# Substitutions in a minibinder against a glutathione S-transferase

The starting design is a four-helix minibinder of 85 residues, set against a glutathione S-transferase family protein from Gammaproteobacteria.

Starting design: SRLDEALDRVEARLESPPKLEPDDLLNGLELYAKVYRIRYAEDNPDKDPDEFNVDMLQGLMVGIPLVRAGRMTLEEFLEVMEETR

Target: MSIRKITGKEPSLFKLYYYPNNANLAPHFLLHHLNADYELLLVDKKTNSQKSADYLRLNPAGRIPTLVVDDLVIFESPAICMHICELHPESNLMPALGSPQRPLFYQWLAFLNNTLQAELMVRYYPHRHTNEEATIPNIIAAQEDRIADVLSIINGQLEHNE

Predicted starting complex, target first:
Amino acid sequence: MSIRKITGKEPSLFKLYYYPNNANLAPHFLLHHLNADYELLLVDKKTNSQKSADYLRLNPAGRIPTLVVDDLVIFESPAICMHICELHPESNLMPALGSPQRPLFYQWLAFLNNTLQAELMVRYYPHRHTNEEATIPNIIAAQEDRIADVLSIINGQLEHNE
Amino acid sequence: SRLDEALDRVEARLESPPKLEPDDLLNGLELYAKVYRIRYAEDNPDKDPDEFNVDMLQGLMVGIPLVRAGRMTLEEFLEVMEETR
């Protein structure tokens, strides 16, 4: 039986729209780690359900994931993760608001999603970036160099946090 | 190559735990699998994107540190991975 501490308000149910092996994994790890009350709702990419009218009403980008909690509908995996962390400040997963570490948390989250992820997408889906198959090896080689630079920055950060 | 070198440095940092405990060994092997999946996608560009999806790597960058910090067990990590397979 659920026990409410102070407010008496029932816990919110997180509805996470997902597809296997996709960007829903990060918020999924957080929901599980925090023992949140959540439900997983499949958006079947094999039947193009991410482009259905019902799903596009929730996520106009037609991408996975989307989180629905109470009246909030939110997409973009890093934004979803930040929101989950805001709702669970006792977890210490995100630095406190006003702390000098909070902007650095935003910086690294954006770096992973806007820099590393973008370079990886070009490396592993090069056909989306050329109409000529013969140029694909050149795209892959260039992206591997860029990814190596990005990973070197991440490795440097990990050494400092030891 | 520079990518291979950067991946090797990540692998080297992850390999230290396997020497200590059985749970540390399993954590190291899982981290290995994820790094090697980046390399395997490199070797298998015609694979079904849904089998190896670059988008999941960011989720692994949440789950793996939680396991290494002792805030999530390997069993819990695997339960999350299985819940959406």
């Amino acid at each position: 039986m659920s026990i409410r501490k102070i407010t008496g308000k029932e816990p919110s149910l997180f509805k996470l729209y997902y597809y296997p092996n996709n960007a829903n994994l990060a918020p999924h790890f957080l929901l599980h780690h925090l023992n949140a009350d959540y439900e997983l709702l499949l958006v079947d990419k094999k039947t193009n359900s991410q482009k259905s009218a019902d799903y596009l009403r929730l996520n106009p980008a037609g991408r996975i994931p989307t989180l629905v909690v109470d009246d909030l509908v939110i997409f973009e995996s890093p934004a979803i993760c930040m929101h989950i962390c805001e709702l669970h400040p006792e977890s210490n997963l995100m630095p406190a608001l006003g702390s000098p570490q909070r902007p650095l948390f935003y910086q690294w989250l954006a770096f992973l999603n806007n820099t590393l992820q973008a370079e990886l997408m070009v490396r592993y889906y090069p056909h989306r970036h050329t109409n000529e198959e013969a140029t694909i090896p050149n795209i892959i080689a260039a992206q591997e160099d860029r990814i190596a630079d990005v990973l070197s920055i991440i490795n440097g950060q990990l050494e400092h946090n030891e | 190559s520079r990518l291979d070198e950067a991946l090797d440095r990540v692998e080297a940092r992850l390999e230290s735990p396997p020497k200590l405990e059985p749970d540390d060994l399993l954590n190291g092997l899982e981290l290995y699998a994820k790094v090697y999946r980046i390399r395997y996608a490199e070797d298998n560009p015609d694979k079904d994107p849904d089998e190896f999806n670059v988008d999941m790597l960011q989720g692994l960058m949440v789950g793996i540190p939680l396991v290494r910090a002792g805030r999530m067990t390997l069993e819990e990590f695997l339960e999350v991975m299985e819940e959406t397979r």

Binder helix 1 lies along the target from Glu144 to Glu162, pairing arginines with acidic side chains. Helices 3 and 4 cover a second patch, around target Leu25, Phe29 and His33. All structures and binding effects here are computed, not measured.

Each design alters the reference, meaning the best binder so far. Substituted residues belong to the binder, and the partners they touch belong to the target.

## Design 1: p.Glu51Lys, p.Arg71Lys, p.Phe77Trp, p.Glu79Ala

Binder Arg71 hydrogen-bonds to target His33 and Ser91, Phe77 rests on Phe29, Glu79 grazes His32, and Glu51 has no steady partner. How does the design fare?

Result: It is less likely to bind, by the model, and the starting design remains the reference. No reliable placement emerges, so contacts cannot explain the loss.

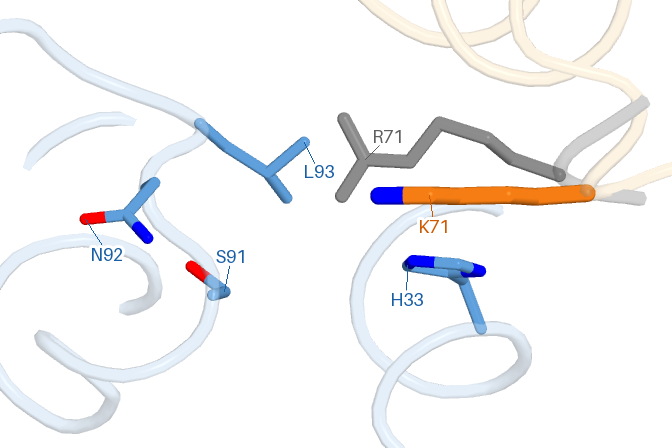
The p.Arg71Lys site, with the old side chain gray, the new one orange, and target residues including His33 and Ser91 blue. Dashes in these pictures mark polar contacts in a single prediction; the text goes by what most predictions agree on, which may be fewer bonds.

## Design 2: p.Glu30Tyr, p.Val62Phe, p.Thr84Asn

Binder Glu30 makes no lasting contact, Val62 touches target Ala26, Phe29 and Leu30, and Thr84 touches Tyr18. What happens to predicted affinity?

Result: Predicted affinity increases greatly, and this becomes the reference. Tyr30 hydrogen-bonds to target Ser77 and lies against Pro78, Leu109 and Asn113. Phe62 retains Ala26 and Leu30, while Asn84 meets Pro20 and Leu25 and bonds to the Asn21 backbone. The tyrosine ring plausibly covers unused nonpolar surface, although no substitution is tested alone.

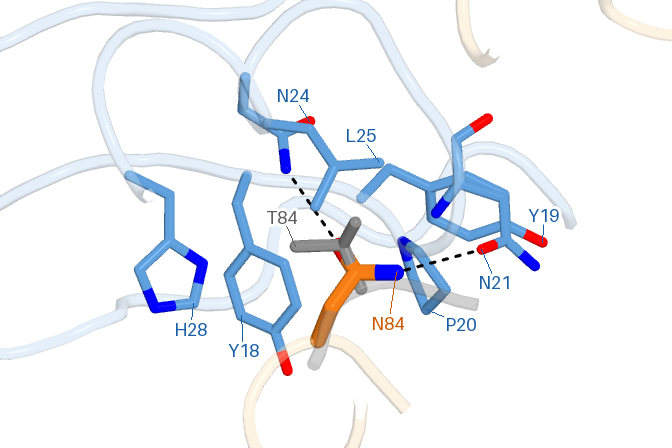
The p.Thr84Asn site, with target Tyr18, Pro20, Asn21 and Leu25.

## Design 3: p.Ser16Arg, p.Asn27Ser, p.Ala41Leu

Binder Asn27 nestles among target Phe105, Trp108, Leu109 and Leu112, hydrogen-bonding to the backbone there. Ala41 touches Tyr124, and Ser16 has no steady partner. How does this compare?

Result: It comes out far behind in the prediction and is dropped. Arg16 forms a salt bridge with target Glu162, but Ser27 and Leu41 hold no contacts, and binder Leu20 leaves target Leu158. In this combination, the losses seem to outweigh the new charge pair.

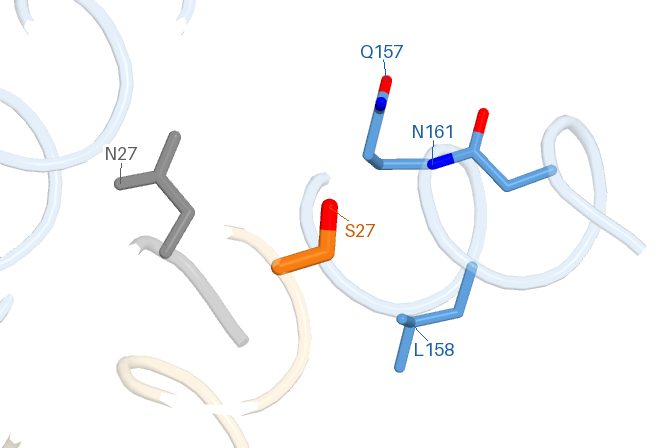
The p.Asn27Ser site, with the old binder laid onto the new pose, and target Gln157, Leu158 and Asn161.

## Design 4: p.Arg37Ile, p.Glu42Val, p.Met56Lys

Binder Arg37 skims target Gln117, Leu120, Met121 and Tyr125, Glu42 sits near Glu144, and Met56 touches Asn21. What do the substitutions do?

Result: They are predicted to boost binding and are carried forward. Ile37 meets target Tyr124, Lys56 keeps Asn21, and Val42 has no steady contact. Removing the repulsion between neighboring glutamates may help, though its share is not isolated.

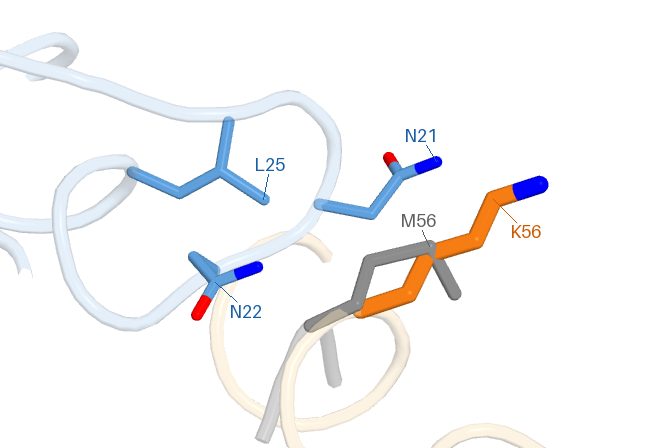
The p.Met56Lys site, with target Asn21, Asn22 and Leu25.

## Design 5: p.Asn27Ser, p.Ile37Arg, p.Pro45Asp

Binder Asn27 still bonds to the backbone of target Phe105 and Leu109, Ile37 leans on Tyr124, and Pro45 lacks a partner. What is the expected effect?

Result: The set is predicted to be very damaging, so the reference stands. Ser27 keeps only Phe105, while Arg37 and Asp45 engage nothing steadily. Binder Leu20 also loses target Trp108 and Leu112, suggesting a loosening that spreads beyond the substituted sites.

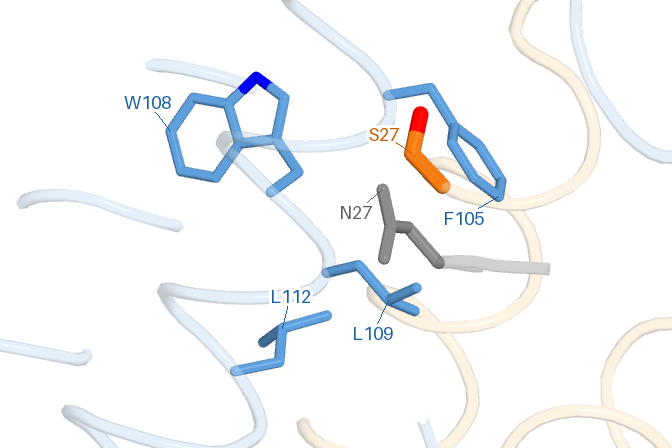
The p.Asn27Ser site, with target Phe105, Trp108, Leu109 and Leu112.

## Design 6: p.Leu3Val, p.Arg13Tyr, p.Leu60Asn

Binder Arg13 forms salt bridges with target Glu159 and Glu162 and a hydrogen bond with Asn155. Leu3 touches Glu144, Ile147 and Ala148, and Leu60 brushes Leu25. Which way does the prediction move?

Result: Predicted affinity decreases sharply, and the design is set aside. Val3 and Asn60 keep their predecessors' contacts. Tyr13 rests on target Leu158 and Glu162 but cannot pair charges with this acidic patch, a likely source of the loss.

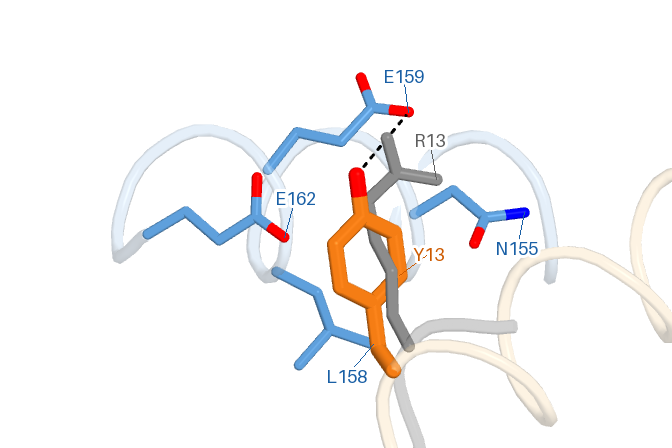
The p.Arg13Tyr site, with target Asn155, Leu158, Glu159 and Glu162.

## Design 7: p.Ala6Gly, p.Leu20Gln, p.Leu31Lys

Binder Ala6 touches target Ala148 and Leu151. Leu20 and Leu31 together cover Trp108, Leu112, Ile154 and Leu158. What follows from replacing them?

Result: The design is much less likely to bind, by the model, and is not kept. Gly6 only grazes target Leu151, as Gln20 does Asn161, while Lys31 lies against Trp108, Ile154 and Gln157. Polar groups probably suit this greasy surface poorly, and glycine may weaken helix 1.

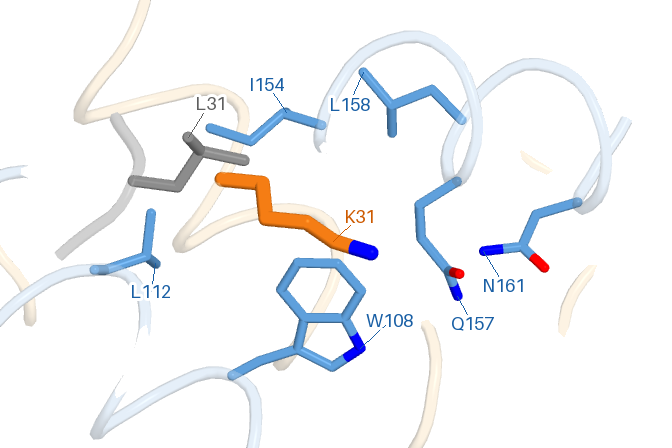
The p.Leu31Lys site, with target Trp108, Leu112, Ile154 and Gln157.

## Design 8: p.Arg2Ile, p.Leu3Met, p.Lys34Ala

Binder Arg2 pairs with target Asp145 and Asp149, and Leu3 touches Glu144, Ile147 and Ala148. Lys34 runs along Leu112 and Leu116, hydrogen-bonding to Asn113 and Gln117. What is the outcome?

Result: The substitutions are predicted to diminish binding greatly and are discarded. The binder shifts, Ile2 and Ala34 make only glancing contact, and Met3 loses target Ala148. Neither isoleucine nor alanine can supply the polar bonds of a long basic side chain, which may explain the decline.

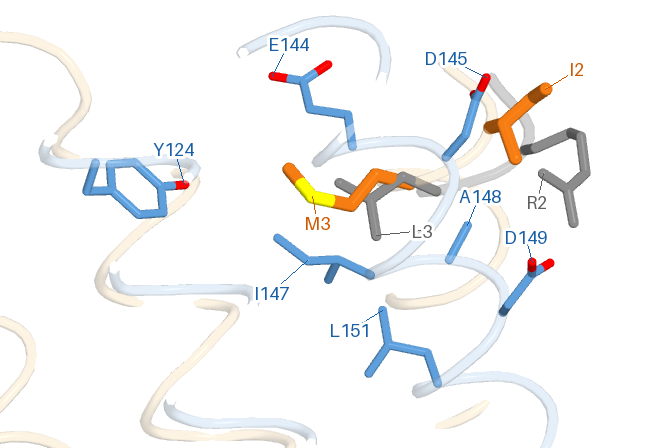
The p.Leu3Met and p.Arg2Ile sites, with target Asp145, Ile147, Ala148 and Asp149.

## Design 9: p.Asn27Ser, p.Ile37Arg, p.Ile38Val, p.Ala41Leu

Binder Asn27 sits against target Phe105, Trp108, Leu109 and Leu112, Ile37 against Tyr124, and Ile38 against Leu120, Ile147 and Leu151. Ala41 skims Arg123 and Tyr124. How does this combination fare?

Result: It comes out ahead in the prediction and becomes the reference. Ser27 and Arg37 touch the target lightly, Val38 keeps Leu120, and Leu41 takes over Tyr124. Binder Pro22, Asp24 and Leu26 gain target Gln101, Pro95 and Met82, respectively.

Every substitution here except p.Ile38Val also appears in design 3 or 5, so context seems to matter. The smaller valine may let helix 2 settle differently, but the other differences prevent crediting it alone.

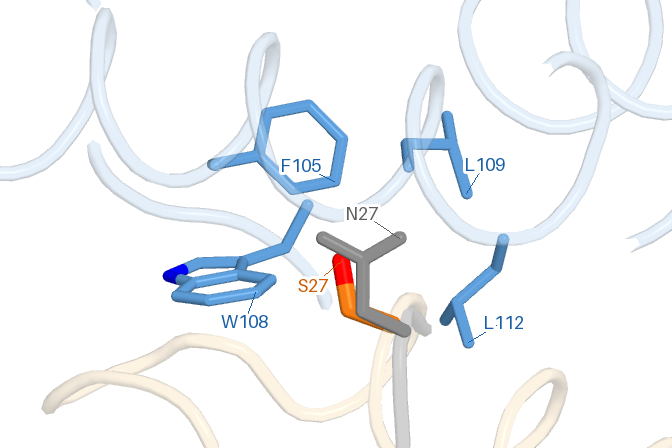
The p.Asn27Ser site, with target Phe105, Trp108, Leu109 and Leu112.

## Design 10: p.Leu25Ile, p.Leu26Lys, p.Tyr30Met

Binder Leu25 and Leu26 bond backbone to backbone with target Leu93, and Leu26 also covers Cys81, Met82 and Phe105. Tyr30 bonds to Ser77. What does the model make of these replacements?

Result: They are predicted to be severely damaging and are dropped. The binder cannot be placed with confidence, leaving its contacts unknown. A charge on a nonpolar patch and the missing tyrosine ring are both possible causes.

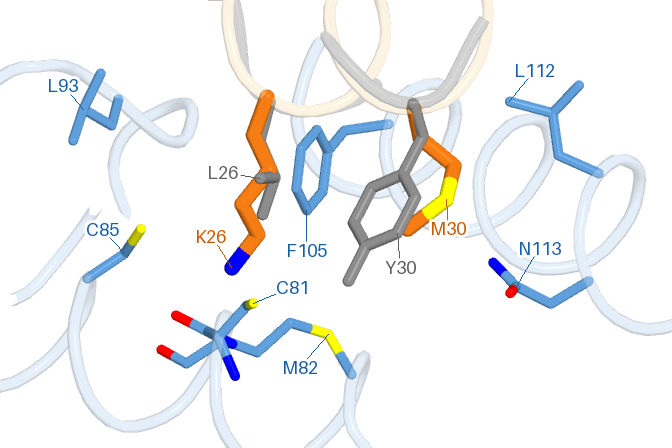
The p.Leu26Lys and p.Tyr30Met sites, with target Cys81, Met82, Leu93 and Phe105.

## Design 11: p.Val10Ile, p.Arg13Ser, p.Tyr30Asp, p.Glu79Leu

Binder Val10 touches target Leu151, Ile154 and Asn155, and Arg13 pairs with Glu159 and Glu162. Tyr30 reaches Ser77, Pro78 and Cys81, and Glu79 bonds to His32. Where does this design land?

Result: It comes out behind in the prediction, leaving the reference unchanged. Ile10 keeps its partners, Leu79 touches target His32 without bonding, and Ser13 disengages. Asp30 meets Leu109, Leu112 and Asn113 but no longer Ser77. The shorter side chains at 13 and 30 probably lack the reach.

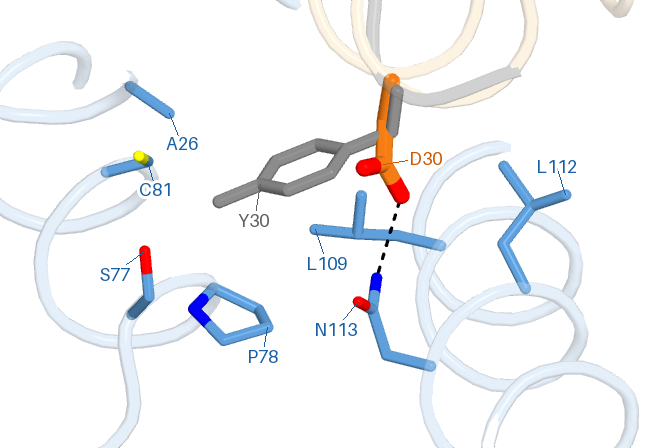
The p.Tyr30Asp site, with target Ser77, Pro78, Leu109 and Asn113.

## Design 12: p.Arg37Asp, p.Gly59Phe, p.Glu83Trp

Binder Arg37 grazes target Gln117, Gly59 skims Leu25 and Phe29, and Glu83 hydrogen-bonds to His28 and Tyr38. What changes?

Result: Predicted affinity decreases, and the reference holds. Asp37 makes a backbone hydrogen bond with target Tyr124, Phe59 covers Asn22, Ala23 and Leu25, and Trp83 lies on Tyr18, His28 and Leu40. The added aromatic packing may not repay the glutamate's lost hydrogen bonds.

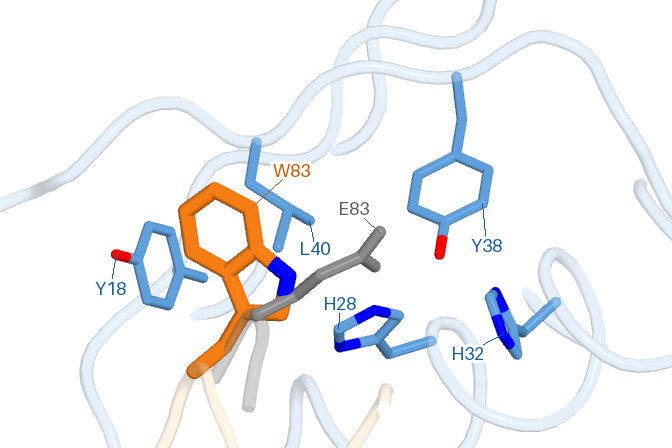
The p.Glu83Trp site, with target Tyr18, His28, Tyr38 and Leu40.

## Design 13: p.Arg2Glu, p.Leu66Ala, p.Asn84Gln

Binder Arg2 pairs with target Asp145 and Asp149, Leu66 brushes Phe29 and His33, and Asn84 bonds to Asn21 beside Pro20. How does the prediction respond?

Result: The design is far less likely to bind, by the model, and is discarded. Glu2 faces the like charge of target Asp145, Ala66 loses touch, and Gln84 bonds to Asn24 and His28 instead. Repulsion is a plausible cause, perhaps compounded by the longer amide missing Asn21.

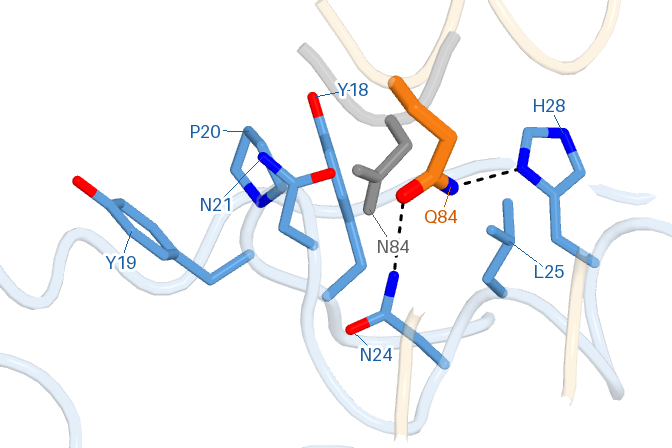
The p.Asn84Gln site, with target Asn21, Asn24, Leu25 and His28.

## Design 14: p.Leu3Met, p.Asp8Glu, p.Glu21Asn, p.Pro65Ser

Binder Leu3 touches target Glu144 and Ile147, while Glu21 rests on Leu104 and bonds to Trp108 and Gln157. Asp8 and Pro65 have no steady partners. What is the net effect?

Result: The set is predicted to diminish binding and is not adopted. Met3 keeps the same partners, and Glu8 and Ser65 find none. Asn21 in the binder lets go, and neighboring Leu20 loses target Trp108, pointing to a loosened loop as the likely cost.

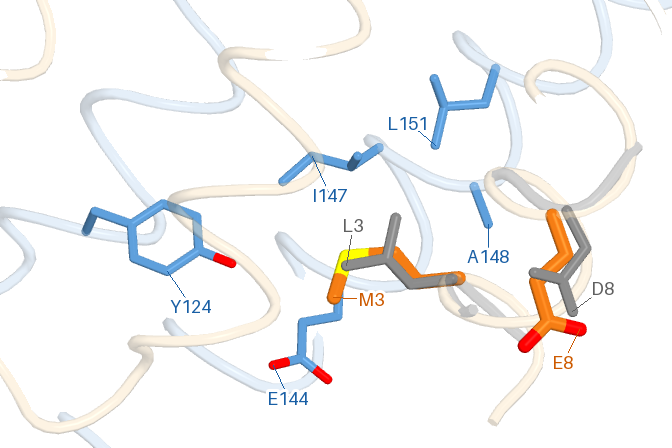
The p.Leu3Met and p.Asp8Glu sites, with target Glu144, Ile147 and Leu151.

## Design 15: p.Pro45Glu, p.Leu78Arg, p.Asn84Ser

Binder Pro45 just reaches target Arg123, Leu78 has no lasting contact, and Asn84 engages Pro20, Asn21 and Leu25. How does this compare with the reference?

Result: It comes out far behind in the prediction and is dropped. Glu45 gains a salt bridge to target Arg123, Arg78 stays unengaged, and Ser84 touches only Tyr18. Serine may be too short to bond to Asn21, though effects on the binder's own fold are also possible.

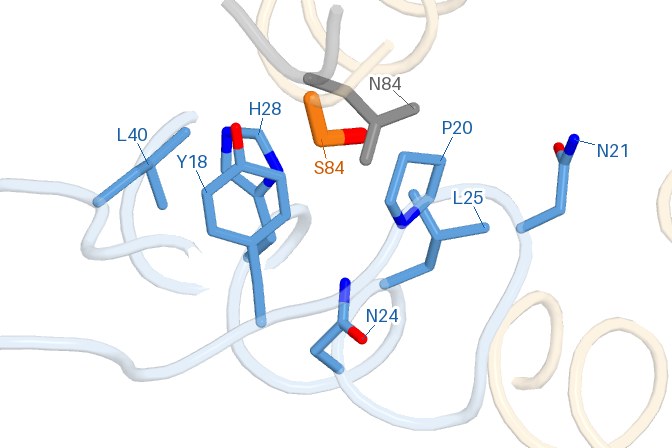
The p.Asn84Ser site, with target Tyr18, Pro20, Asn21 and Leu25.

## Design 16: p.Leu20Tyr, p.Lys34Thr, p.Gly63Tyr, p.Arg71Gln

Binder Leu20 lies on target Trp108 and Gln157, and Lys34 crosses Leu116 to bond with Gln117. Gly63 skims Phe29, and Arg71 bonds to His33 and Ser91. What is predicted?

Result: Predicted affinity decreases steeply, and the reference stays. Tyr20 moves to target Leu158 and Thr34 to Leu112, Tyr63 finds no partner, and Gln71 keeps only a backbone bond to His33. Losses at several separate anchors probably add up.

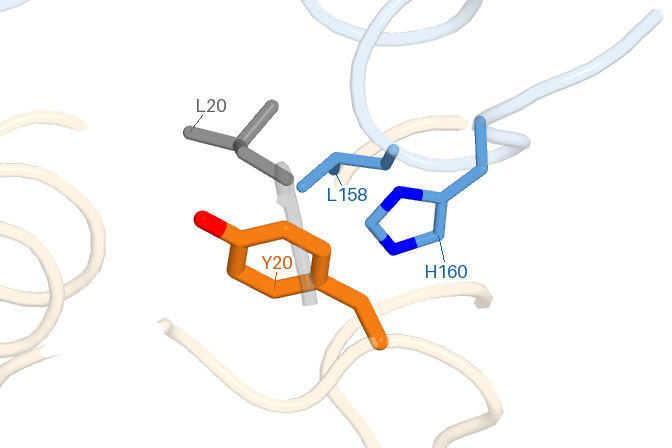
The p.Leu20Tyr site, with the old binder laid onto the new pose, and target Leu158 and His160.

## The resulting binder

Design 9 is the best overall, far ahead of the start in the prediction and with a confidently modelled interface. It carries p.Asn27Ser, p.Glu30Tyr, p.Ile38Val, p.Ala41Leu, p.Glu42Val, p.Met56Lys, p.Val62Phe and p.Thr84Asn, with position 37 back to arginine.

Final sequence: SRLDEALDRVEARLESPPKLEPDDLLSGLYLYAKVYRVRYLVDNPDKDPDEFNVDKLQGLMFGIPLVRAGRMTLEEFLEVMEENR

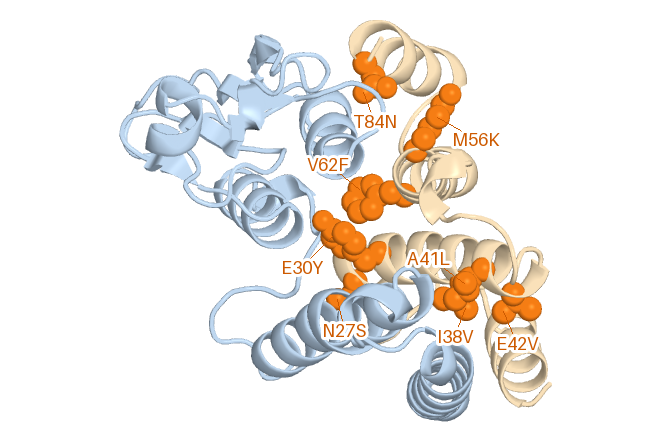
The whole final complex, with the target pale blue, the binder pale orange, and side chains that differ from the start as orange spheres.

## What this target wants

Because substitutions come in groups, preferences at single positions are inferences. The predictions favor arginines at binder positions 2 and 13, facing target Asp145, Asp149, Glu159 and Glu162. They favor leucines at 20, 26 and 31 on the nonpolar surface around target Phe105, Trp108 and Leu112, and a tyrosine at 30 that both packs and bonds to Ser77. Binder Phe62, Phe77, Val80 and Met81 supply nonpolar cover for target Phe29.

The favored polar contacts appear to depend on reach: binder Glu21 to target Trp108 and Gln157, Lys34 to Gln117, Arg71 to His33 and Ser91, Glu83 to His28 and Tyr38, and Asn84 to Asn21. Binder Ser27, Arg37, Val38 and Leu41 are favored as a set.

The predictions disfavor acids beside the target's acids, polar replacements for the interface leucines, and trading established hydrogen bonds for aromatic bulk.